Mutating an antibody Fv against a DUF6894 domain protein

The target is a DUF6894 domain-containing protein from Methylobacterium.

Target sequence: MPTRLYRFHCTDGHDLVADLRGKRLPTVALVRMHAERVALKLMRGGGKLDWSAWQVDVYDATGRPVTSKPFTDLLR

Starting heavy (HC) and light (LC) variable domains, each numbered sequentially: VH: EVQLAESGGGLVQPGGSLRLSCAASGFTFGNSIIHWVRQVTGNGLEWVSTIADGGFEFYSDSVKGRFTVSRENAKNALFLQINGLRAGDTAVYYCARLGRRSGNYSALWGRGTLVTVSS VL: DIQMTQSPSSLSASLGDRVTITCRASQTIGKNLNWYQQKPGKAPKLLIYGASILAIGVPSRFSGSGSGTDFTLTISSLQPEDFATYYCQQTFFSLYITFGQGTRLEIK

Backbone model:
């Protein structure tokens, strides 16, 4: 299947951890899985920070929104 | 004591251009996410564009290709270049910093700057 | 893209009335919804965030409820200073913003 470029930006609305490289993925299911991995990696690196307002916002190559995942959905 | 202030609005002929500015007081923009939102008199709020870290810019379909958002950190200012202006672009233009931090939502808006495109 | 539809577009009410305004999202957005109040000539003022959390300094007669696609702003006893236009805003995407078309509240 053809892959498409997606960008996985993490944000709380004030700050952005930008996805400068992006990731090419063939399906929306894999996009959702990668969004979870991105969020978990950031929370692991940030330690005890309050992540309750953070989310992964996923955009396609044209800048259109694809999906969003609150970090709180991934805790526990 | 944090504030945003827009400037650069005015009267312009169709097809003309203006450069709007957003200046911050009491904080440094840095790579903060800042939105431009406009409002036609008597109508609702319409998102225009967003500038974010990493050089990422987002635009509504109504302005894509005509408007360009930029950041000059040395001036602690953001800019919205508005080209190819039409009657439908007549509006008050706001810059806004919107988002949650540490459990509270922060919604900081400027007072707006008026752009009038003569008919 | 997420569309936000408010209802009604306008209403008239008397002082002391209970007023409700609704907002519907074109897709589920959880509790990622804000309410704003805007008076003529002024910038929008945040009332409610997270669908139901009162912003600092907002009178307790304002309340919000809902999740998913359907949301309600309620004013329990209308005061003269509540004459304004009210907007909902999705916060499901932080970098791509959508507002409802607004609800104009007029006092009879």
């Amino acid at each position: 299947m053809p892959t498409r470029l997606y960008r996985f930006h993490c944000t709380d609305g004030h700050d952005l951890v930008a996805d400068l490289r992006g990731k090419r993925l063939p399906t929306v299911a894999l996009v959702r899985m990668h969004a979870e991995r991105v969020a978990l990696k950031l929370m692991r690196g940030g330690g005890k920070l309050d992540w309750s307002a953070w989310q992964v916002d996923v955009y396609d190559a044209t800048g259109r929104p694809v999906t969003s995942k609150p970090f709180t959905d991934l805790l526990r | 004591e944090v504030q945003l202030a827009e400037s650069g609005g005015g009267l312009v002929q169709p097809g003309g251009s203006l450069r709007l500015s957003c200046a911050a007081s009491g904080f440094t923009f840095g790579n903060s996410i800042i939105h431009w939102v406009r409002q036609v008199t008597g109508n609702g709020l319409e998102w225009v564009s967003t500038i974010a870290d990493g050089g990422f810019e987002f635009y509504s379909d109504s302005v894509k290709g005509r408007f360009t958002v930029s950041r000059e950190n040395a001036k602690n200012a953001l800019f919205l270049q508005i080209n190819g202006l039409r009657a439908g672009d007549t509006a008050v233009y706001y810059c806004a910093r919107l988002g949650r931090r540490s459990g509270n939502y922060s919604a900081l808006w400027g007072r707006g700057t008026l752009v009038t495109v003569s008919s | 893209d997420i569309q936000m539809t408010q209802s009604p577009s306008s209403l008239s009410a008397s002082l002391g009335d209970r007023v409700t305004i609704t907002c519907r999202a074109s897709q589920t957005i959880g509790k990622n919804l804000n309410w704003y109040q805007q008076k003529p000539g002024k910038a929008p003022k945040l009332l409610i965030y997270g669908a139901s959390i009162l912003a600092i300094g907002v009178p307790s007669r304002f309340s919000g409820s809902g999740s998913g696609t359907d949301f309600t702003l309620t004013i329990s006893s209308l005061q003269p200073e509540d004459f304004a236009t009210y907007y909902c805003q999705q916060t499901f995407f932080s970098l791509y913003i959508t507002f409802g078309q607004g609800t104009r509240l007029e006092i009879k």

Every structure and every effect on binding described here comes from computation, not measurement.

Mutant 1. The template, meaning the best design so far, is at first the starting antibody. What does HC Ser32→Thr + HC Asp53→Glu do to it? Ser32, in CDR-H1, grazes target His14, and Asp53, in CDR-H2, rests against target Leu16. Prediction: Binding is about unchanged, and the template stays. Thr32 packs on His14, but Glu53 only brushes Leu16, and HC Arg100 loses its backbone hydrogen bond to target Asp12. Small gains and losses may cancel.

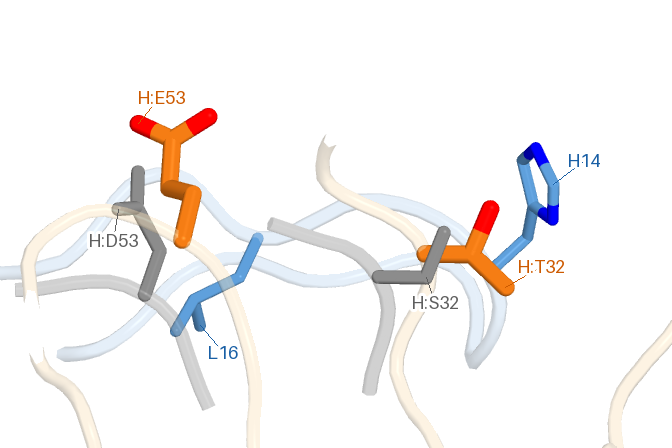
HC Ser32→Thr + HC Asp53→Glu near target His14 and Leu16, with old side chains in gray, new ones in orange and target residues in blue. Here and below, any dashes link polar atoms that lie close in one sampled model; the text goes by what most predictions agree on, which may be fewer bonds.

Mutant 2. How does LC Phe93→Ser fare? This CDR-L3 phenylalanine lies along target Pro65, Val66, Thr67 and Ser68, where a loop runs into a strand. Prediction: The mutation is expected to diminish binding. No reliable binding pose emerges, so new contacts cannot be described. A small, polar serine probably leaves bare the surface that the ring covers.

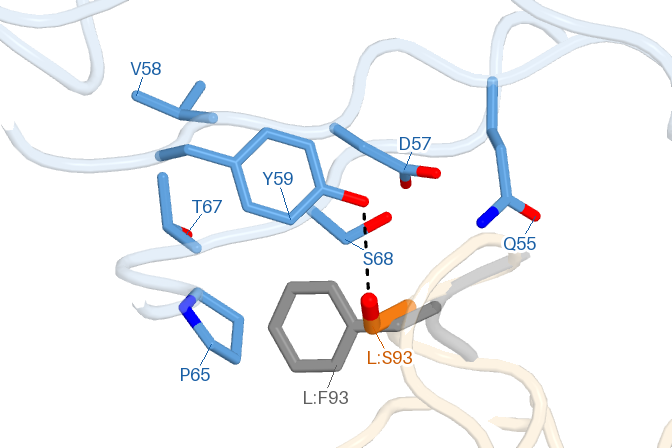
LC Phe93→Ser beside target Gln55, Asp57, Tyr59, Pro65, Thr67 and Ser68.

Mutant 3. What happens with HC Asp53→Trp, which puts a large aromatic side chain where aspartate meets target Leu16? Prediction: Tryptophan diminishes computed binding, and the antibody has no trustworthy placement on the target. Since glutamate is tolerated in mutant 1, the trouble may be the bulk of the rigid indole or the loss of the negative charge.

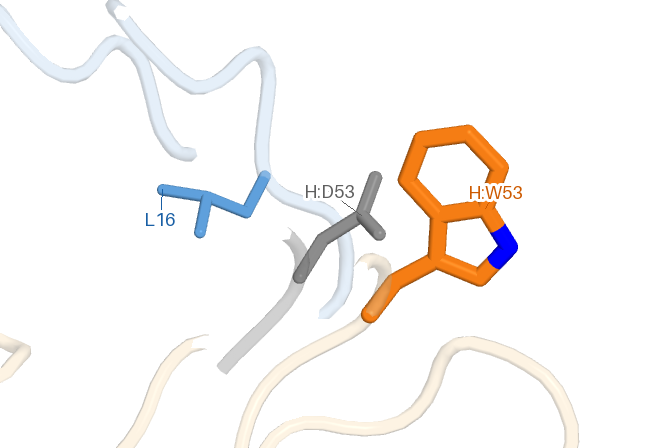
HC Asp53→Trp beside target Leu16.

Mutant 4. What follows from HC Ala52→Gly + HC Arg101→Val? Ala52, in CDR-H2, just reaches target Leu16, while Arg101, in CDR-H3, leans on target His14. Prediction: Modelled binding holds about level, and neither mutation is kept. Gly52 still skims Leu16, Val101 takes over the packing on His14, and LC Leu95 picks up target Thr11 and Leu16. The His14 contact apparently does not need a positive charge.

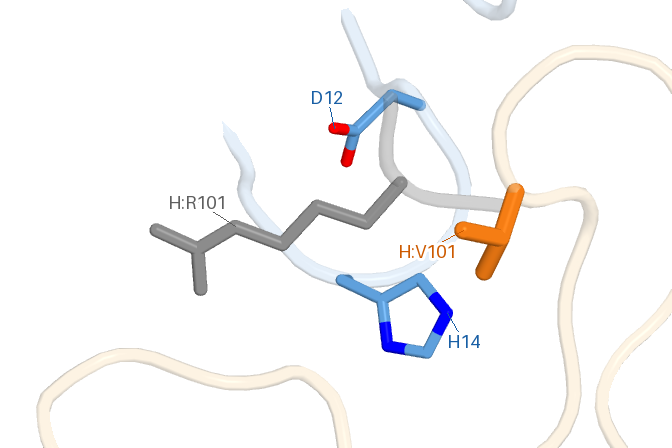
HC Arg101→Val near target Asp12 and His14.

Mutant 5. What is the effect of LC Phe93→Val, which trades the ring lying over target Pro65 through Ser68 for a short, branched hydrocarbon? Prediction: Like serine, valine is predicted to diminish binding, and it yields no dependable pose. Being nonpolar seems insufficient here, perhaps because valine cannot span this stretch of the target.

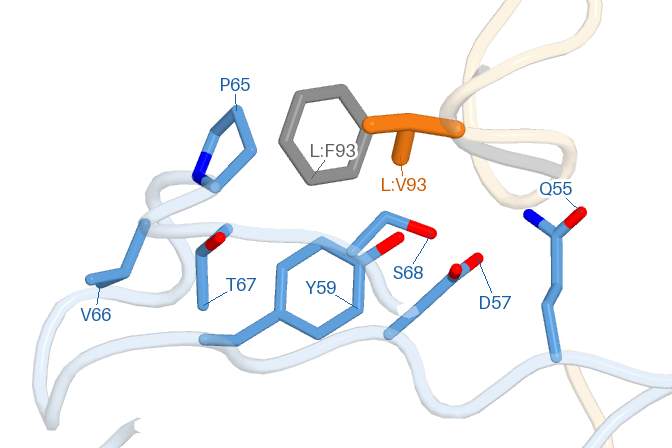
LC Phe93→Val, overlaid on the template's pose, near target Tyr59 and Pro65 through Ser68.

Mutant 6. Where does HC Gly99→Ser + LC Phe93→Glu lead? Gly99, in CDR-H3, hydrogen-bonds to target His14 through its backbone, and Phe93 covers target Pro65 through Ser68. Prediction: Together they are expected to diminish binding, with the docking left uncertain. Glutamate removes the ring and would bring a negative charge near target Asp57. That makes it the likelier cause, although the two mutations are not separated.

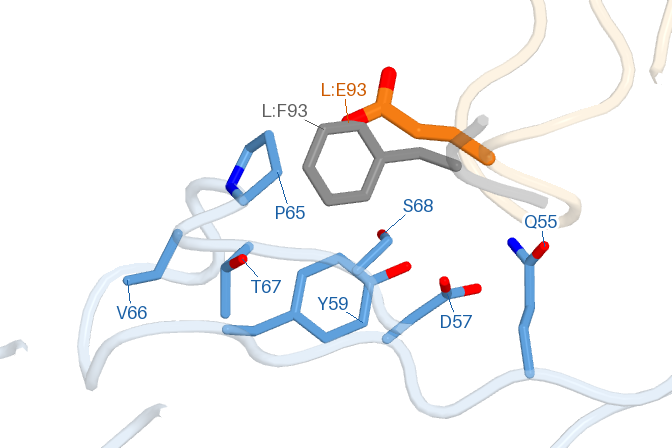
LC Phe93→Glu near target Asp57, Tyr59 and Pro65 through Ser68.

Mutant 7. What about HC Leu98→Phe + LC Phe93→Ile? Leu98, in CDR-H3, has only a glancing contact with target Gly13, whereas Phe93 stretches from target Pro65 to Ser68. Prediction: This pair diminishes modelled binding and gives no convincing complex. Isoleucine may share valine's difficulty in replacing a flat ring, but a contribution from Phe98 cannot be excluded.

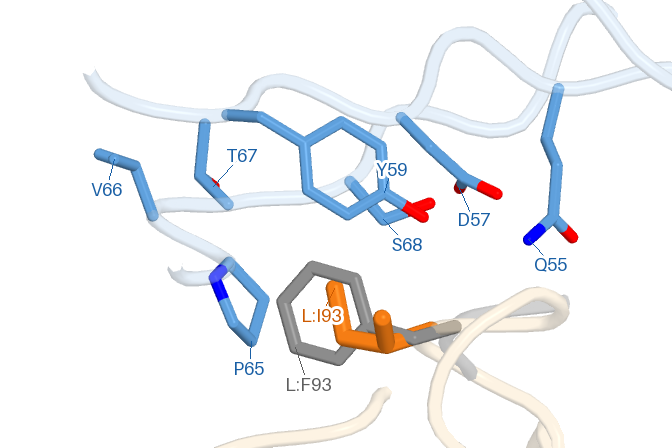
LC Phe93→Ile near target Tyr59 and Pro65 through Ser68.

Mutant 8. How does the antibody respond to LC Phe93→Leu, an aliphatic side chain fairly close in size to the ring on target Pro65 through Ser68? Prediction: Even leucine is computed to diminish binding, again without a reliable pose. Taken with the other substitutions here, this suggests that the site needs a broad aromatic face as well as hydrophobicity.

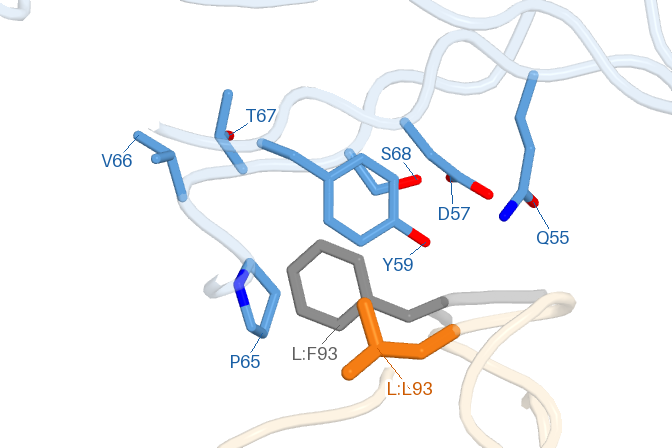
LC Phe93→Leu near target Tyr59 and Pro65 through Ser68.

Mutant 9. What does HC Ser106→Tyr do at a CDR-H3 position that scarcely reaches target His14? Prediction: The larger residue is predicted to diminish binding. With no credible pose, there are no contacts to explain why. Tyrosine might crowd His14 or disturb the shape of its own loop.

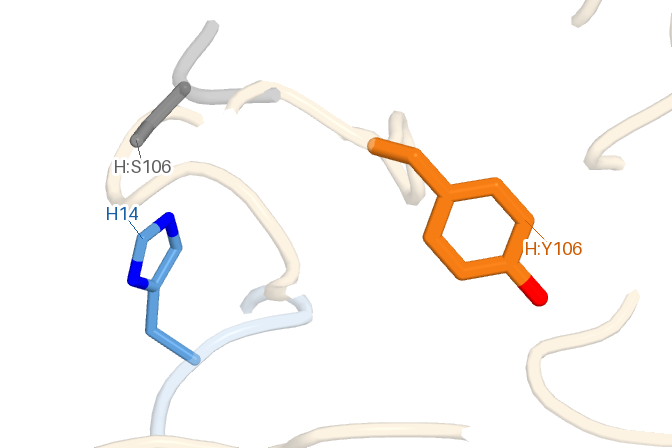
HC Ser106→Tyr, overlaid on the template's pose, beside target His14.

Mutant 10. What comes of HC Phe58→Leu + HC Gly99→Leu? Phe58, in CDR-H2, sits against target Tyr59, and the Gly99 backbone bonds to target His14. Prediction: Expected binding hardly moves, so the template stands. Leu58 keeps the Tyr59 contact, and Leu99 packs on His14 in place of the hydrogen bond. HC Arg100 and Ser102 gain hydrogen bonds to target Gln55 and Asp50, respectively. Position 58 seems able to do without a ring, and position 99 appears to have room for a side chain.

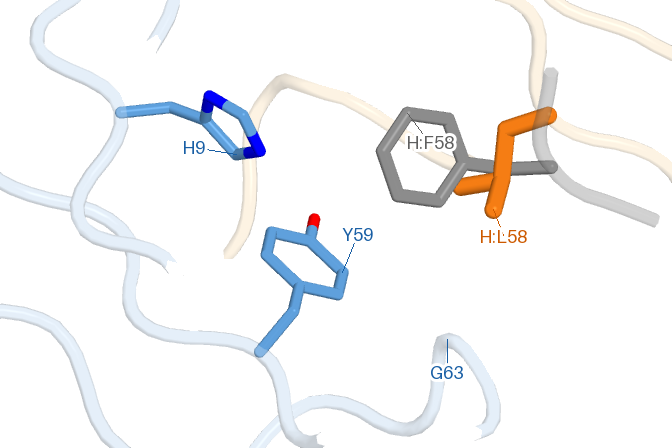
HC Phe58→Leu among target His9, Tyr59 and Gly63.

Mutant 11. What is the result of HC Gly99→Asp + LC Ser94→Val? Gly99 makes its backbone bond to target His14. Ser94, in CDR-L3, hydrogen-bonds to target Gln55 and, through its backbone, to target Asp57. Prediction: The pair is predicted to boost binding and becomes the template. Val94 gives up the Gln55 hydrogen bond, keeps the one to Asp57, and packs on target Thr11, Gly13 and Gln55. Asp99 settles against His14, while HC Arg101 gains a salt bridge to target Asp12. Valine may fill its niche better than serine, and a carboxylate is a good partner for histidine, but the credit cannot be divided.

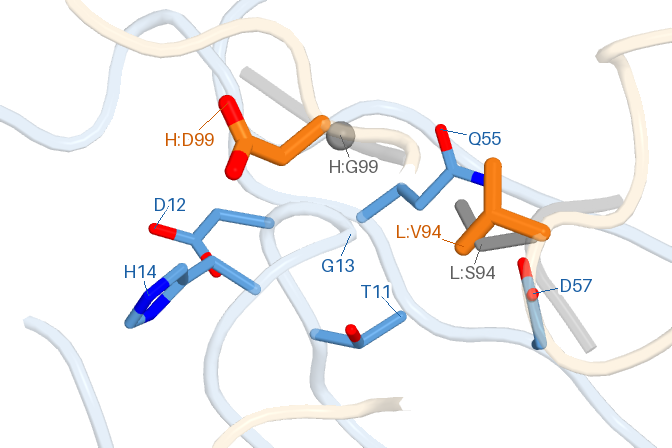
HC Gly99→Asp + LC Ser94→Val among target Thr11, Asp12, Gly13, His14, Gln55 and Asp57.

Mutant 12. How does HC Ile33→Leu + HC Gly54→Leu compare with this template? Ile33, in CDR-H1, lies along the target loop from Gly13 to Leu16 and shares a backbone hydrogen bond with His14. Gly54, in CDR-H2, grazes target Leu20. Prediction: No clear change in binding is computed, and both mutations are dropped. Leu33 preserves the hydrogen bond and the packing, except on target Asp15. Leu54 still only brushes Leu20, so its added bulk probably buries little.

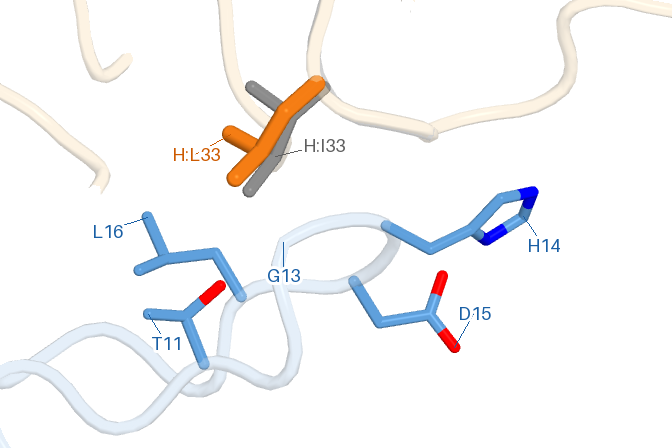
HC Ile33→Leu beside target Thr11 and Gly13 through Leu16.

Mutant 13. What happens with LC Phe92→Leu? This CDR-L3 residue packs on target Ser68, and its backbone hydrogen-bonds to target Gln55 and Ser68. Prediction: Modelled binding stays much the same, as does the template. Leu92 retains the packing and the Gln55 bond but loses the bond to Ser68. Elsewhere, HC Phe58 reaches target Gly63, and HC Asp61 loses its salt bridge to target Arg64. The ring at 92 seems dispensable.

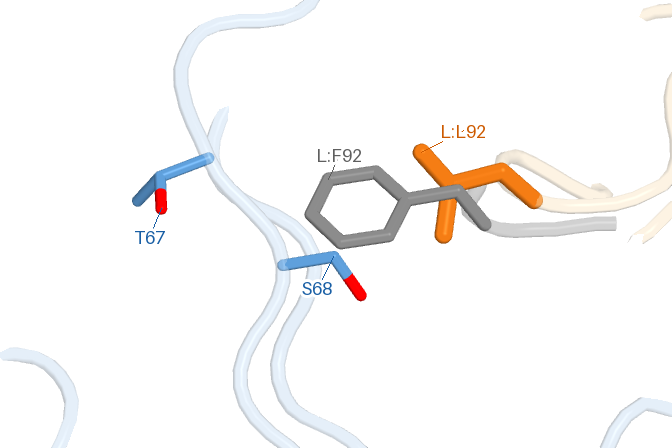
LC Phe92→Leu beside target Thr67 and Ser68.

Mutant 14. And what of LC Phe92→Leu + LC Phe93→Tyr? Phe92 contacts target Gln55 and Ser68, and in this template Phe93 touches target Asp57 as well as Pro65 through Ser68. Prediction: The combination boosts computed binding and is carried forward as the template. Leu92 behaves as before, and Tyr93 packs on Asp57, Pro65, Thr67 and Ser68, though no longer on Val66. Because Leu92 alone is neutral, the gain probably comes from tyrosine, at least alongside Leu92. It keeps the aromatic face and adds a hydroxyl suited to these polar surroundings, although no new hydrogen bond appears to explain the gain.

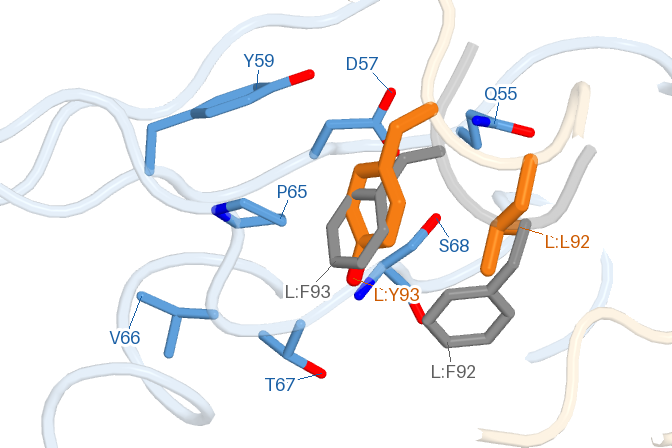
LC Phe92→Leu + LC Phe93→Tyr near target Gln55, Asp57, Tyr59 and Pro65 through Ser68.

Mutant 15. What does HC Tyr105→Leu + LC Tyr96→Val bring? Tyr105, in CDR-H3, has no consistent target contact, while Tyr96, in CDR-L3, rests on target Tyr59 and Pro65. Prediction: These mutations are expected to diminish binding and are not kept. Leu105 makes no steady contact either, and Val96 still touches Tyr59 and Pro65. LC Tyr93 gains a hydrogen bond to the target Thr67 backbone, but HC Ile33 leaves target Leu16, and HC Lys64 approaches the similarly charged target Arg64. Valine may cover less surface, or Tyr105 may support its loop; the contacts do not settle it.

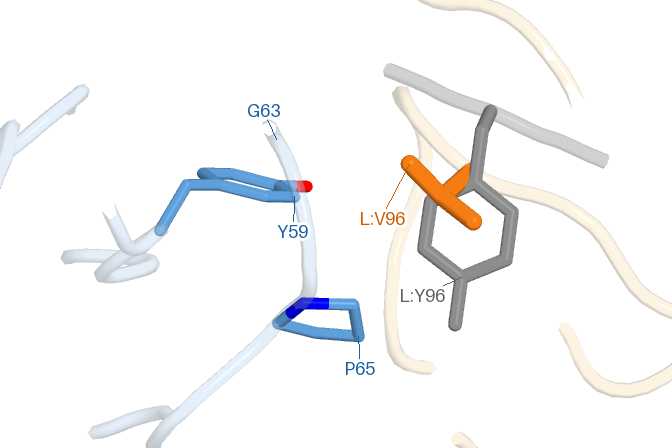
LC Tyr96→Val near target Tyr59, Gly63 and Pro65.

Mutant 16. What is the effect of HC Phe56→Val, at a CDR-H2 position where the ring now packs on target His9 and Leu16? Prediction: This single mutation is predicted to boost binding greatly, and it becomes the template. Val56 only skims target His9, Leu16, Ala18 and Leu20. LC Tyr93 hydrogen-bonds to the target Thr67 backbone, and LC Tyr96 gains packing on target Arg64. These contacts do not fully explain so large an effect. Possibly the ring fits awkwardly, and removing it lets CDR-L3 seat better.

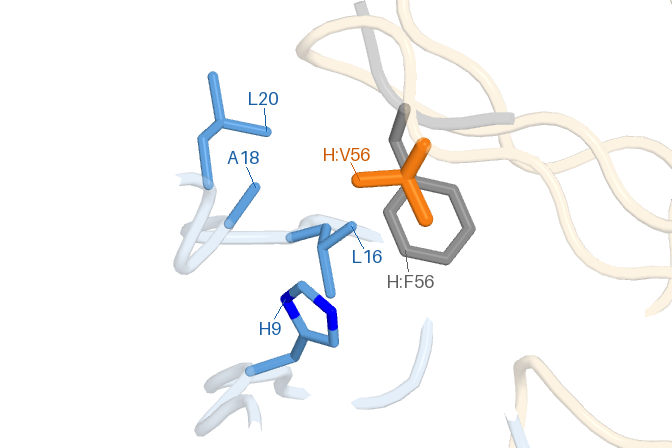
HC Phe56→Val near target His9, Leu16, Ala18 and Leu20.

Mutant 16 is the best design overall, with far stronger predicted binding than the starting antibody and a confidently modelled interface. It carries HC Phe56→Val + HC Gly99→Asp + LC Phe92→Leu + LC Phe93→Tyr + LC Ser94→Val.

Final sequences: VH: EVQLAESGGGLVQPGGSLRLSCAASGFTFGNSIIHWVRQVTGNGLEWVSTIADGGVEFYSDSVKGRFTVSRENAKNALFLQINGLRAGDTAVYYCARLDRRSGNYSALWGRGTLVTVSS VL: DIQMTQSPSSLSASLGDRVTITCRASQTIGKNLNWYQQKPGKAPKLLIYGASILAIGVPSRFSGSGSGTDFTLTISSLQPEDFATYYCQQTLYVLYITFGQGTRLEIK

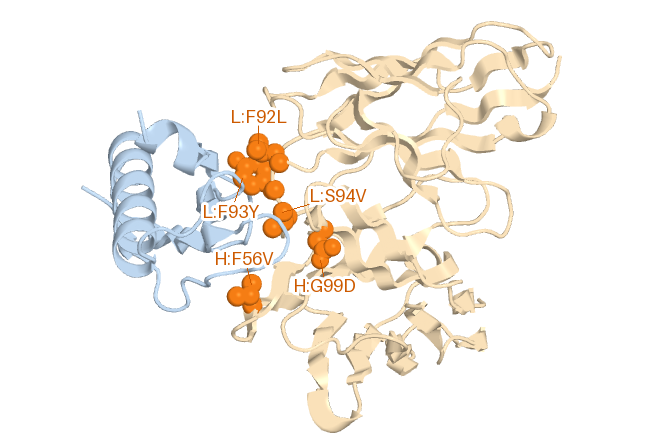
The whole final complex, with the target in pale blue, the antibody in pale orange and side chains that differ from the start as orange spheres.

What does this target want from a binder? The predictions favor an interface centered on CDR-L3, with an aromatic residue at LC 93. Tyrosine does best, lying on target Asp57, Tyr59 and Pro65 and hydrogen-bonding to the backbone of Thr67 and Ser68. Around it, LC Leu95 packs on target His9, Leu16 and Tyr59, and LC Tyr96 on target Arg64 and Pro65. LC 92 accepts leucine or phenylalanine, with its backbone bonded to target Gln55.

The predictions also favor LC Val94, against target Thr11, together with HC Asp99, which hydrogen-bonds to target His14 in the final model. HC Arg100 holds the backbone of target Asp12 and Gly13, HC Asp61 pairs with target Arg64, and either phenylalanine or leucine at HC 58 covers target Tyr59. At HC 56, the smaller valine is strongly preferred to phenylalanine despite its lighter contact.

The predictions argue against non-aromatic residues at LC 93, tryptophan at HC 53, tyrosine at HC 106, and replacing HC Tyr105 and LC Tyr96 together with smaller aliphatic side chains.